# Nanobody substitutions against a SnoaL-like protein

The target is a SnoaL-like domain-containing protein from Actinomycetes, and the sequence used here may cover only one domain of it.

Target sequence: MDEKSVTELVGRYIAIWNESDDRARRALLDDVFTPGATYVDPNTAAEGAPAIDRYIAAAQRNFGGMSFTFGEVLTHHDAVHFAWQVGPAGGAPVVGGFDVAWLDGGRIARLYGFFTGC

The site includes a helical stretch from Tyr55 to Phe63, the loop residues Asn43, Gly64 and Met66, and a strand surface bearing Val94, Val95, Phe115 and Gly117. The binder is a nanobody (VHH), numbered sequentially rather than by an antibody scheme.

Starting nanobody: DVQLVESGGGLVQPGGSLRLSCVASGFIFAFYLMGWVRQAPGKGLEWVSDIFGNGNANYADSVKGRFAISRDNAKNTLYLQMNRLKPEDTAVYYCARHSEPFSSGLSRDNIIAGQGTQVTVSS

Every structure and binding outcome here comes from computation, and nothing is measured. Each trial modifies the current lead, meaning the best design so far, and is compared with it.

## Trial 1: Tyr32Phe

Tyr32Phe removes a hydroxyl from a CDR1 residue that only grazes target Asn62. In the modelled complex, the variant binds about as favorably as the current lead. Phe32 makes the same marginal contact, suggesting that the hydroxyl contributes little. The starting design remains the lead.

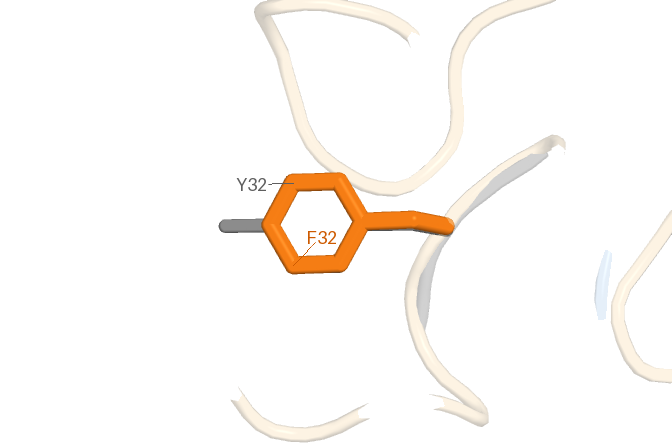
Tyr32Phe, with the old side chain gray and the new one orange; target residues, blue in the close-ups, are too distant to appear here. Only one of the repeated predictions is pictured each time, with dashes for its possible hydrogen bonds; a bond that most other predictions lack is treated as absent in the text.

## Trial 2: Gly53Ala

Gly53Ala adds a methyl group in CDR2, where the glycine backbone hydrogen-bonds to target Asn62. With this substitution, affinity is predicted to increase.

Ala53 rests against Asn62 in place of that bond, and backbone hydrogen bonds appear from binder Phe31 to target Asn62 and from binder Phe102 to target Arg61. The methyl may fill a small gap or restrain a flexible loop. Gly53Ala is carried forward.

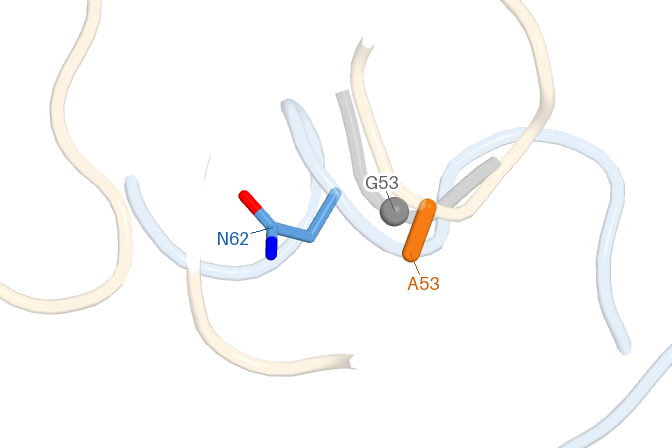
Gly53Ala beside target Asn62.

## Trial 3: Phe52Pro

Phe52Pro replaces a CDR2 aromatic ring that lies against target Arg61 and Asn62. Relative to the current lead, it makes the predicted interaction weaker.

Pro52 hardly reaches Asn62. Binder Ala53 shifts from target Asn62 to Phe63, and the backbone bonds gained in the previous trial disappear. Proline probably covers too little of the helix and may also distort the loop. Phe52 stays.

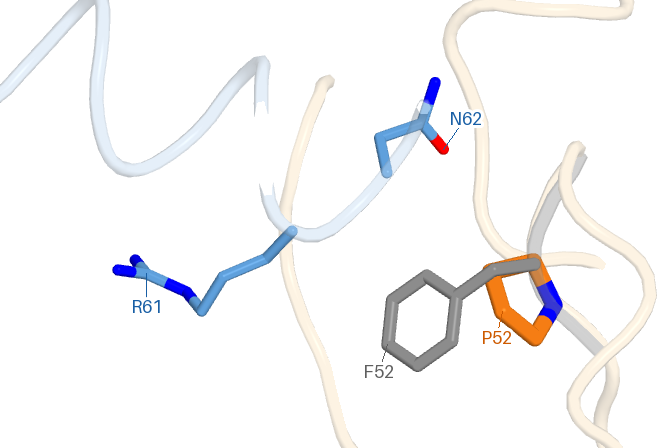
Phe52Pro with target Arg61 and Asn62.

## Trial 4: Ala30Phe

Ala30Phe enlarges a CDR1 residue that touches target Val94 and makes a backbone hydrogen bond to target Asn62. The variant behaves in the model as a severely compromised binder.

Phe30 keeps the bond and reaches target Phe63, Met66, Val86, Val94 and Val95, while the binder's framework residue Asn73 loses contact with Val94. The wider hydrophobic contact looks attractive, but the ring may crowd this spot and displace its neighbors. The lead keeps Ala30.

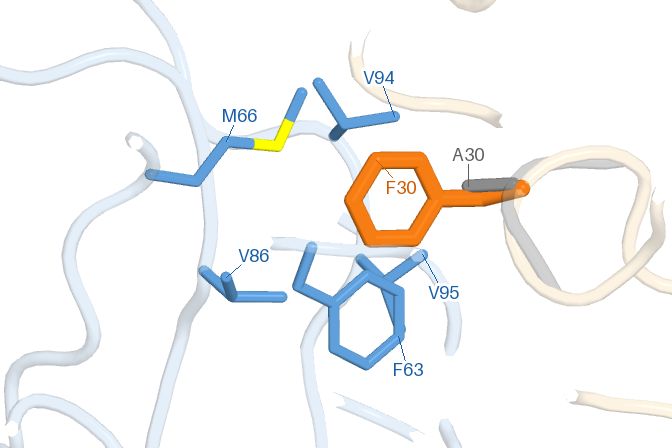
Ala30Phe among target Phe63, Met66, Val86, Val94 and Val95.

## Trial 5: Asn54Thr

Asn54Thr alters CDR2 at the end of the target helix. The asparagine hydrogen-bonds to the backbone of target Arg61 and Gly64, and it both touches Asn62 and shares a backbone-to-backbone bond with it. Computed affinity turns out much lower.

Thr54 leans on target Phe63 and Gly64 without any of those bonds. Binder Phe52 also loses its helix contacts, and binder Phe31 its bond to Asn62. The short, branched threonine probably cannot bridge the backbone groups that the amide reaches. The substitution is dropped.

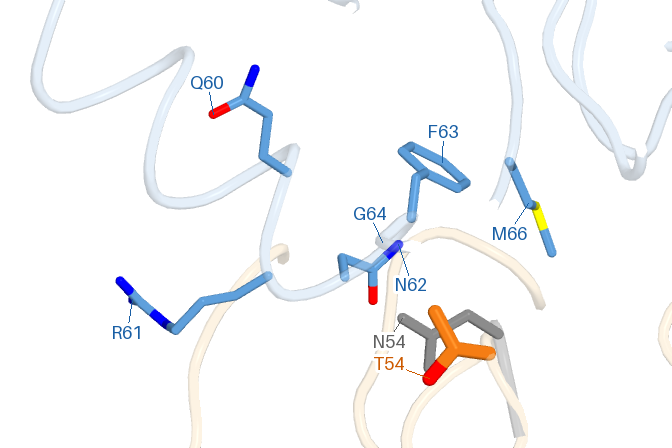
Asn54Thr with target Gln60 through Gly64 and Met66.

## Trial 6: Phe31Leu and Asn54Trp

Phe31Leu changes a CDR1 residue that contacts target Asn43, Phe63, Val95 and Phe115 and has a backbone bond to Asn62. Asn54Trp puts an indole in place of the amide bonded to the helix end. If we introduce both, we expect much looser binding.

The variant has no reliable modelled pose, so its contacts cannot be read. Loss of the asparagine's bonds is a plausible cause, but the effect of Leu31 cannot be separated out. Neither substitution is kept.

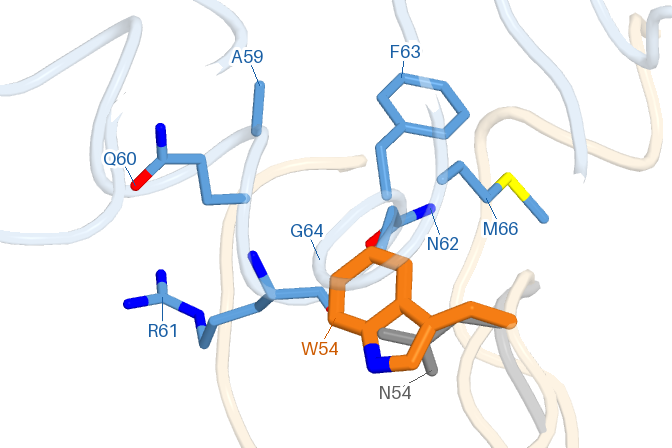
Asn54Trp, with the variant laid onto the earlier design's pose, near target Ala59 through Gly64 and Met66.

## Trial 7: Asn54Tyr and Pro101Tyr

Asn54Tyr replaces the amide bridging target Arg61 and Gly64, while Pro101Tyr replaces a CDR3 residue touching target Asn43. In simulations of the complex, this variant binds far less favorably than the current lead.

Its placement on the target is too uncertain to assign contacts. Removing Asn54 again offers a likely explanation, although the bulk of Tyr101 could also contribute. The lead is unchanged.

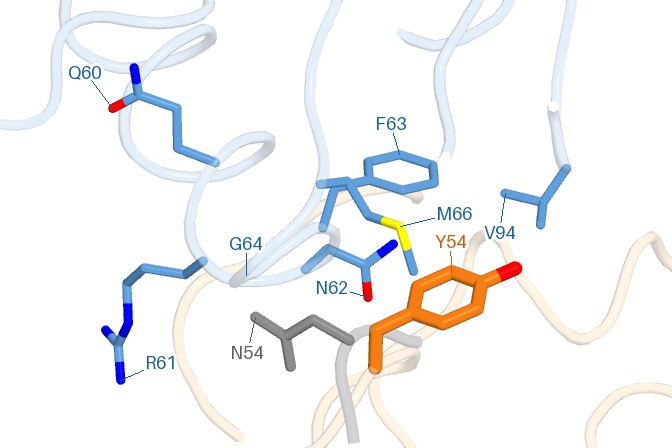
Asn54Tyr with target Gln60 through Gly64, Met66 and Val94.

## Trial 8: Phe31Tyr

Phe31Tyr adds a hydroxyl to the ring seated among target Asn43, Phe63, Val95 and Phe115. With this change, affinity is expected to decrease sharply.

Tyr31 touches the same residues. Its backbone bond to target Asn62 is lost while binder Ala53 gains one, so the contacts alone do not explain so large a drop. One possibility is that the hydroxyl is costly to bury in a tight, mostly nonpolar space. The substitution is set aside.

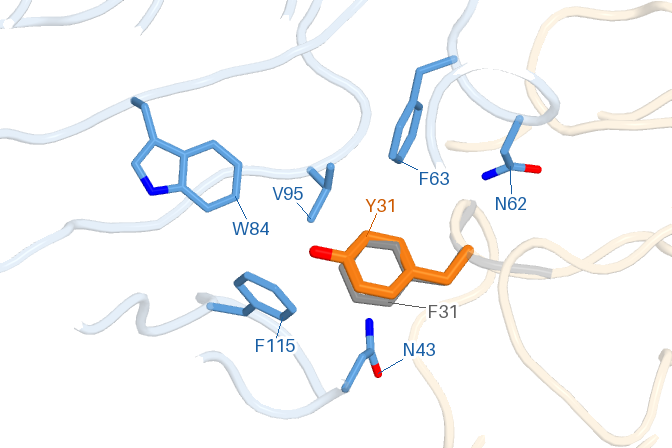
Phe31Tyr among target Asn43, Asn62, Phe63, Trp84, Val95 and Phe115.

## Trial 9: Pro101Met and Gly105Pro

Pro101Met and Gly105Pro both fall in CDR3, where Pro101 touches target Asn43 and Gly105 has no persistent target contact. Relative to the current lead, the pair makes the modelled interaction stronger.

Met101 keeps Asn43 and also reaches target Phe115, while Pro105 makes no lasting contact. Binder Phe31 gives up its Asn43 contact and its bond to target Asn62, and binder Ala53 exchanges its packing against Asn62 for a backbone hydrogen bond. Methionine may extend the hydrophobic interface and proline may stiffen the loop, but neither can be credited alone. Both enter the lead.

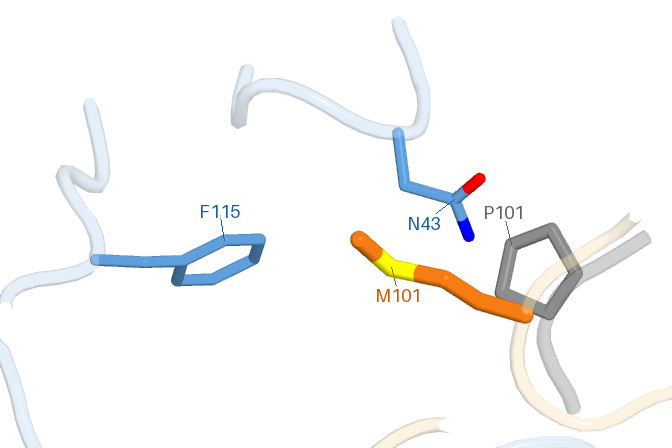
Pro101Met with target Asn43 and Phe115.

## Trial 10: Phe52Ser and Asn56Gly

Phe52Ser and Asn56Gly trim CDR2, where Phe52 covers target Arg61 and Asn62 and Asn56 just brushes Arg61. The variant is predicted to behave as a much poorer binder.

No dependable pose emerges. Losing the ring is the likelier cause, given the Phe52Pro result, though the new glycine could also loosen the loop. Both substitutions are discarded.

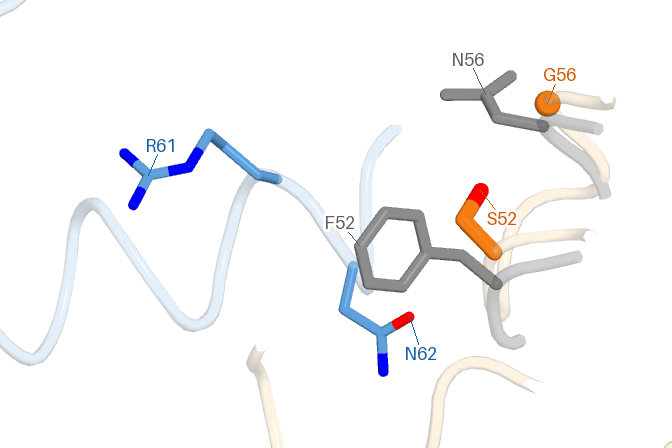
Phe52Ser and Asn56Gly beside target Arg61 and Asn62.

## Trial 11: Ala30Leu

Ala30Leu places a branched aliphatic side chain where alanine touches target Val94 and bonds through its backbone to target Asn62. Predicted affinity turns out lower.

Leu30 retains those interactions and adds target Phe63, Met66 and Val95, but binder Asn73 again loses Val94. Leucine costs less than phenylalanine did against an earlier lead, which fits crowding that grows with side-chain size. Ala30 remains.

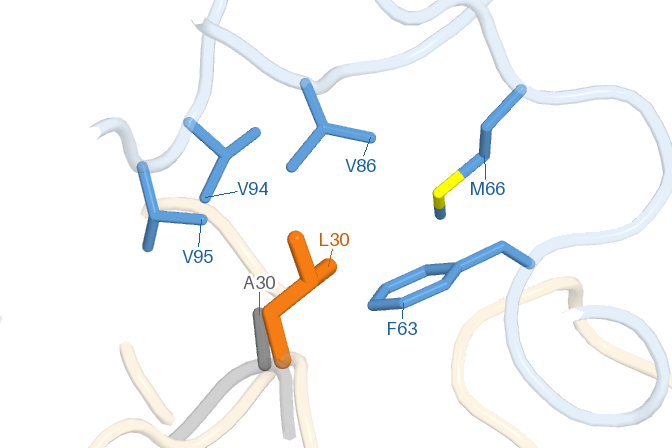
Ala30Leu among target Phe63, Met66, Val86, Val94 and Val95.

## Trial 12: Ile28Leu and Asn54Thr

Ile28Leu moves the branch point of a CDR1 side chain lying on target Val95, Phe115 and Gly117. Asn54Thr changes the residue that bonds to the helix end and now touches target Phe63 as well as Asn62. If we introduce the pair, the model shows far looser binding.

The variant cannot be placed with confidence. Asn54Thr was already very damaging alone and may account for the result, leaving the effect of Leu28 unknown. Neither is adopted.

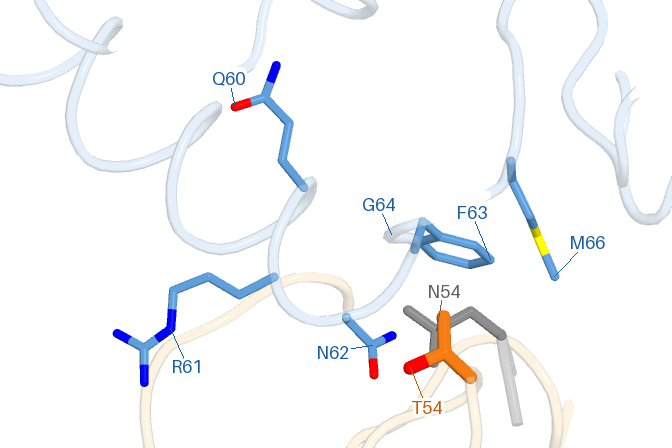
Asn54Thr near target Gln60 through Gly64 and Met66.

## Trial 13: Phe52Arg

Phe52Arg puts a positive charge in place of the ring against target Arg61 and Asn62. In the simulated complex, the variant binds much less favorably than the current lead.

Arg52 still meets Arg61 but loses Asn62, and binder Ala53 loses its backbone bond to that residue. As with proline and serine, the missing aromatic face probably matters, and repulsion between the arginines may add to the cost. Phe52 is retained.

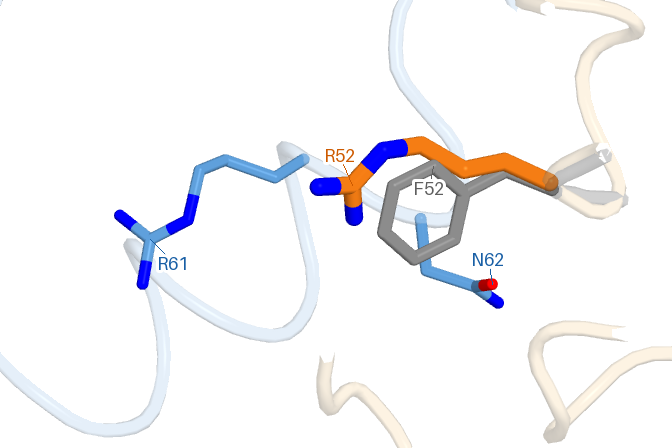
Phe52Arg with target Arg61 and Asn62.

## Trial 14: Phe102Gln

Phe102Gln replaces the CDR3 ring that lies along target Tyr55, Ala58, Ala59, Asn62 and Phe63. With glutamine here, affinity is predicted to fall steeply.

Gln102 has no stable contact with the target, and neighboring binder Met101 loses target Phe115. A flexible polar side chain seems poorly suited to this largely hydrophobic helix face, where the small alanines leave room for a ring. The lead keeps Phe102.

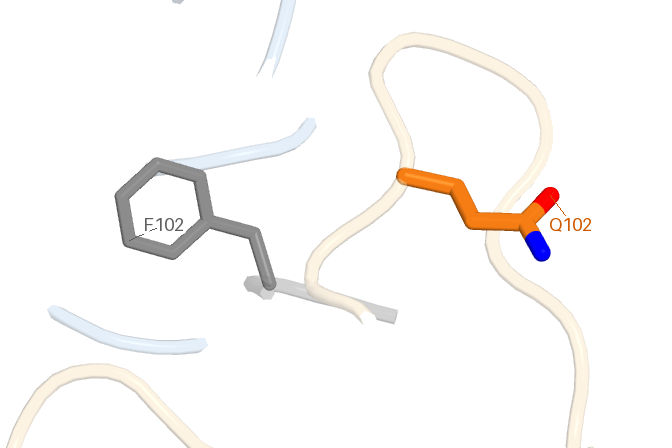
Phe102Gln, with the old binder laid onto the new pose and no target residue near enough to draw.

## Trial 15: Phe31Met

Phe31Met exchanges the ring touching target Phe63, Val95 and Phe115 for a flexible thioether chain. Relative to the current lead, it makes the computed interaction stronger.

Met31 meets the same residues, so the gain is not explained by new partners. Methionine may adapt to the space better than a rigid ring while staying nonpolar, which would also fit the poor showing of tyrosine. Phe31Met is carried forward.

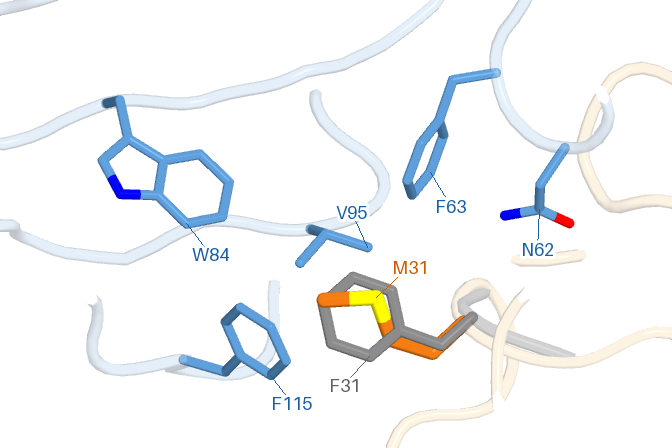
Phe31Met among target Asn62, Phe63, Trp84, Val95 and Phe115.

## Trial 16: Asn54Ser and Ser103Gly

Asn54Ser shortens the residue hydrogen-bonded to target Arg61, Asn62 and Gly64, and Ser103Gly removes a CDR3 side chain that only skims Arg61. Modelled affinity turns out lower.

Ser54 keeps the backbone-to-backbone bond with Asn62 and touches target Phe63 and Gly64, but the bonds to Arg61 and Gly64 are gone. Gly103 has no consistent contact, while binder Ala53 gains a backbone-to-backbone bond with Asn62 and contact with Phe63. Serine is probably too short to replace the amide, although Gly103 may share responsibility. Neither substitution is kept.

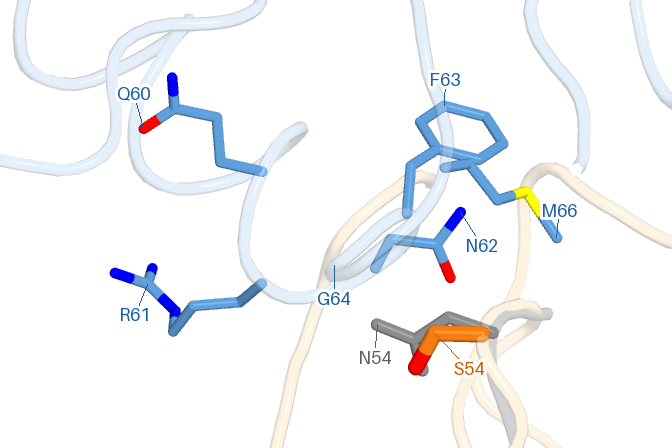
Asn54Ser with target Gln60 through Gly64 and Met66.

## The resulting design

The best design carries Phe31Met, Gly53Ala, Pro101Met and Gly105Pro. It is predicted to bind far better than the starting nanobody, and its interface is modelled with confidence.

Final nanobody: DVQLVESGGGLVQPGGSLRLSCVASGFIFAMYLMGWVRQAPGKGLEWVSDIFANGNANYADSVKGRFAISRDNAKNTLYLQMNRLKPEDTAVYYCARHSEMFSSPLSRDNIIAGQGTQVTVSS

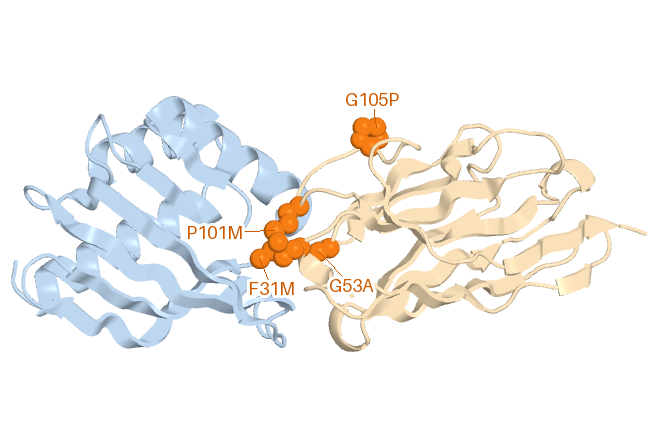
The whole final complex, with the target pale blue, the binder pale orange and the side chains that differ from the start as orange spheres.

## What this target wants from a binder

At the end of the target helix, the predictions favor asparagine at binder position 54, hydrogen-bonded to the backbone of target Arg61, Asn62 and Gly64. Every variant lacking it fares worse, though only threonine is tested alone. Along the helix, they favor phenylalanine at binder position 52, over target Arg61 and Asn62, and at binder position 102, on the face running from target Tyr55 to Phe63.

Around target Val95 and Phe115, they favor nonpolar side chains, supplied by binder Ile28, Met31 and Met101. Methionine outperforms phenylalanine at 31, whereas Met101 is supported only together with Pro105, and Ile28 is never varied alone. Alanine suits binder positions 30 and 53, where the backbone bonds to target Asn62.

The predictions argue against bulk at binder position 30, tyrosine at 31, proline or arginine at 52, loss of the amide at 54, and glutamine in place of the ring at 102. They favor a close fit that preserves the helix contacts over simply touching more of the target.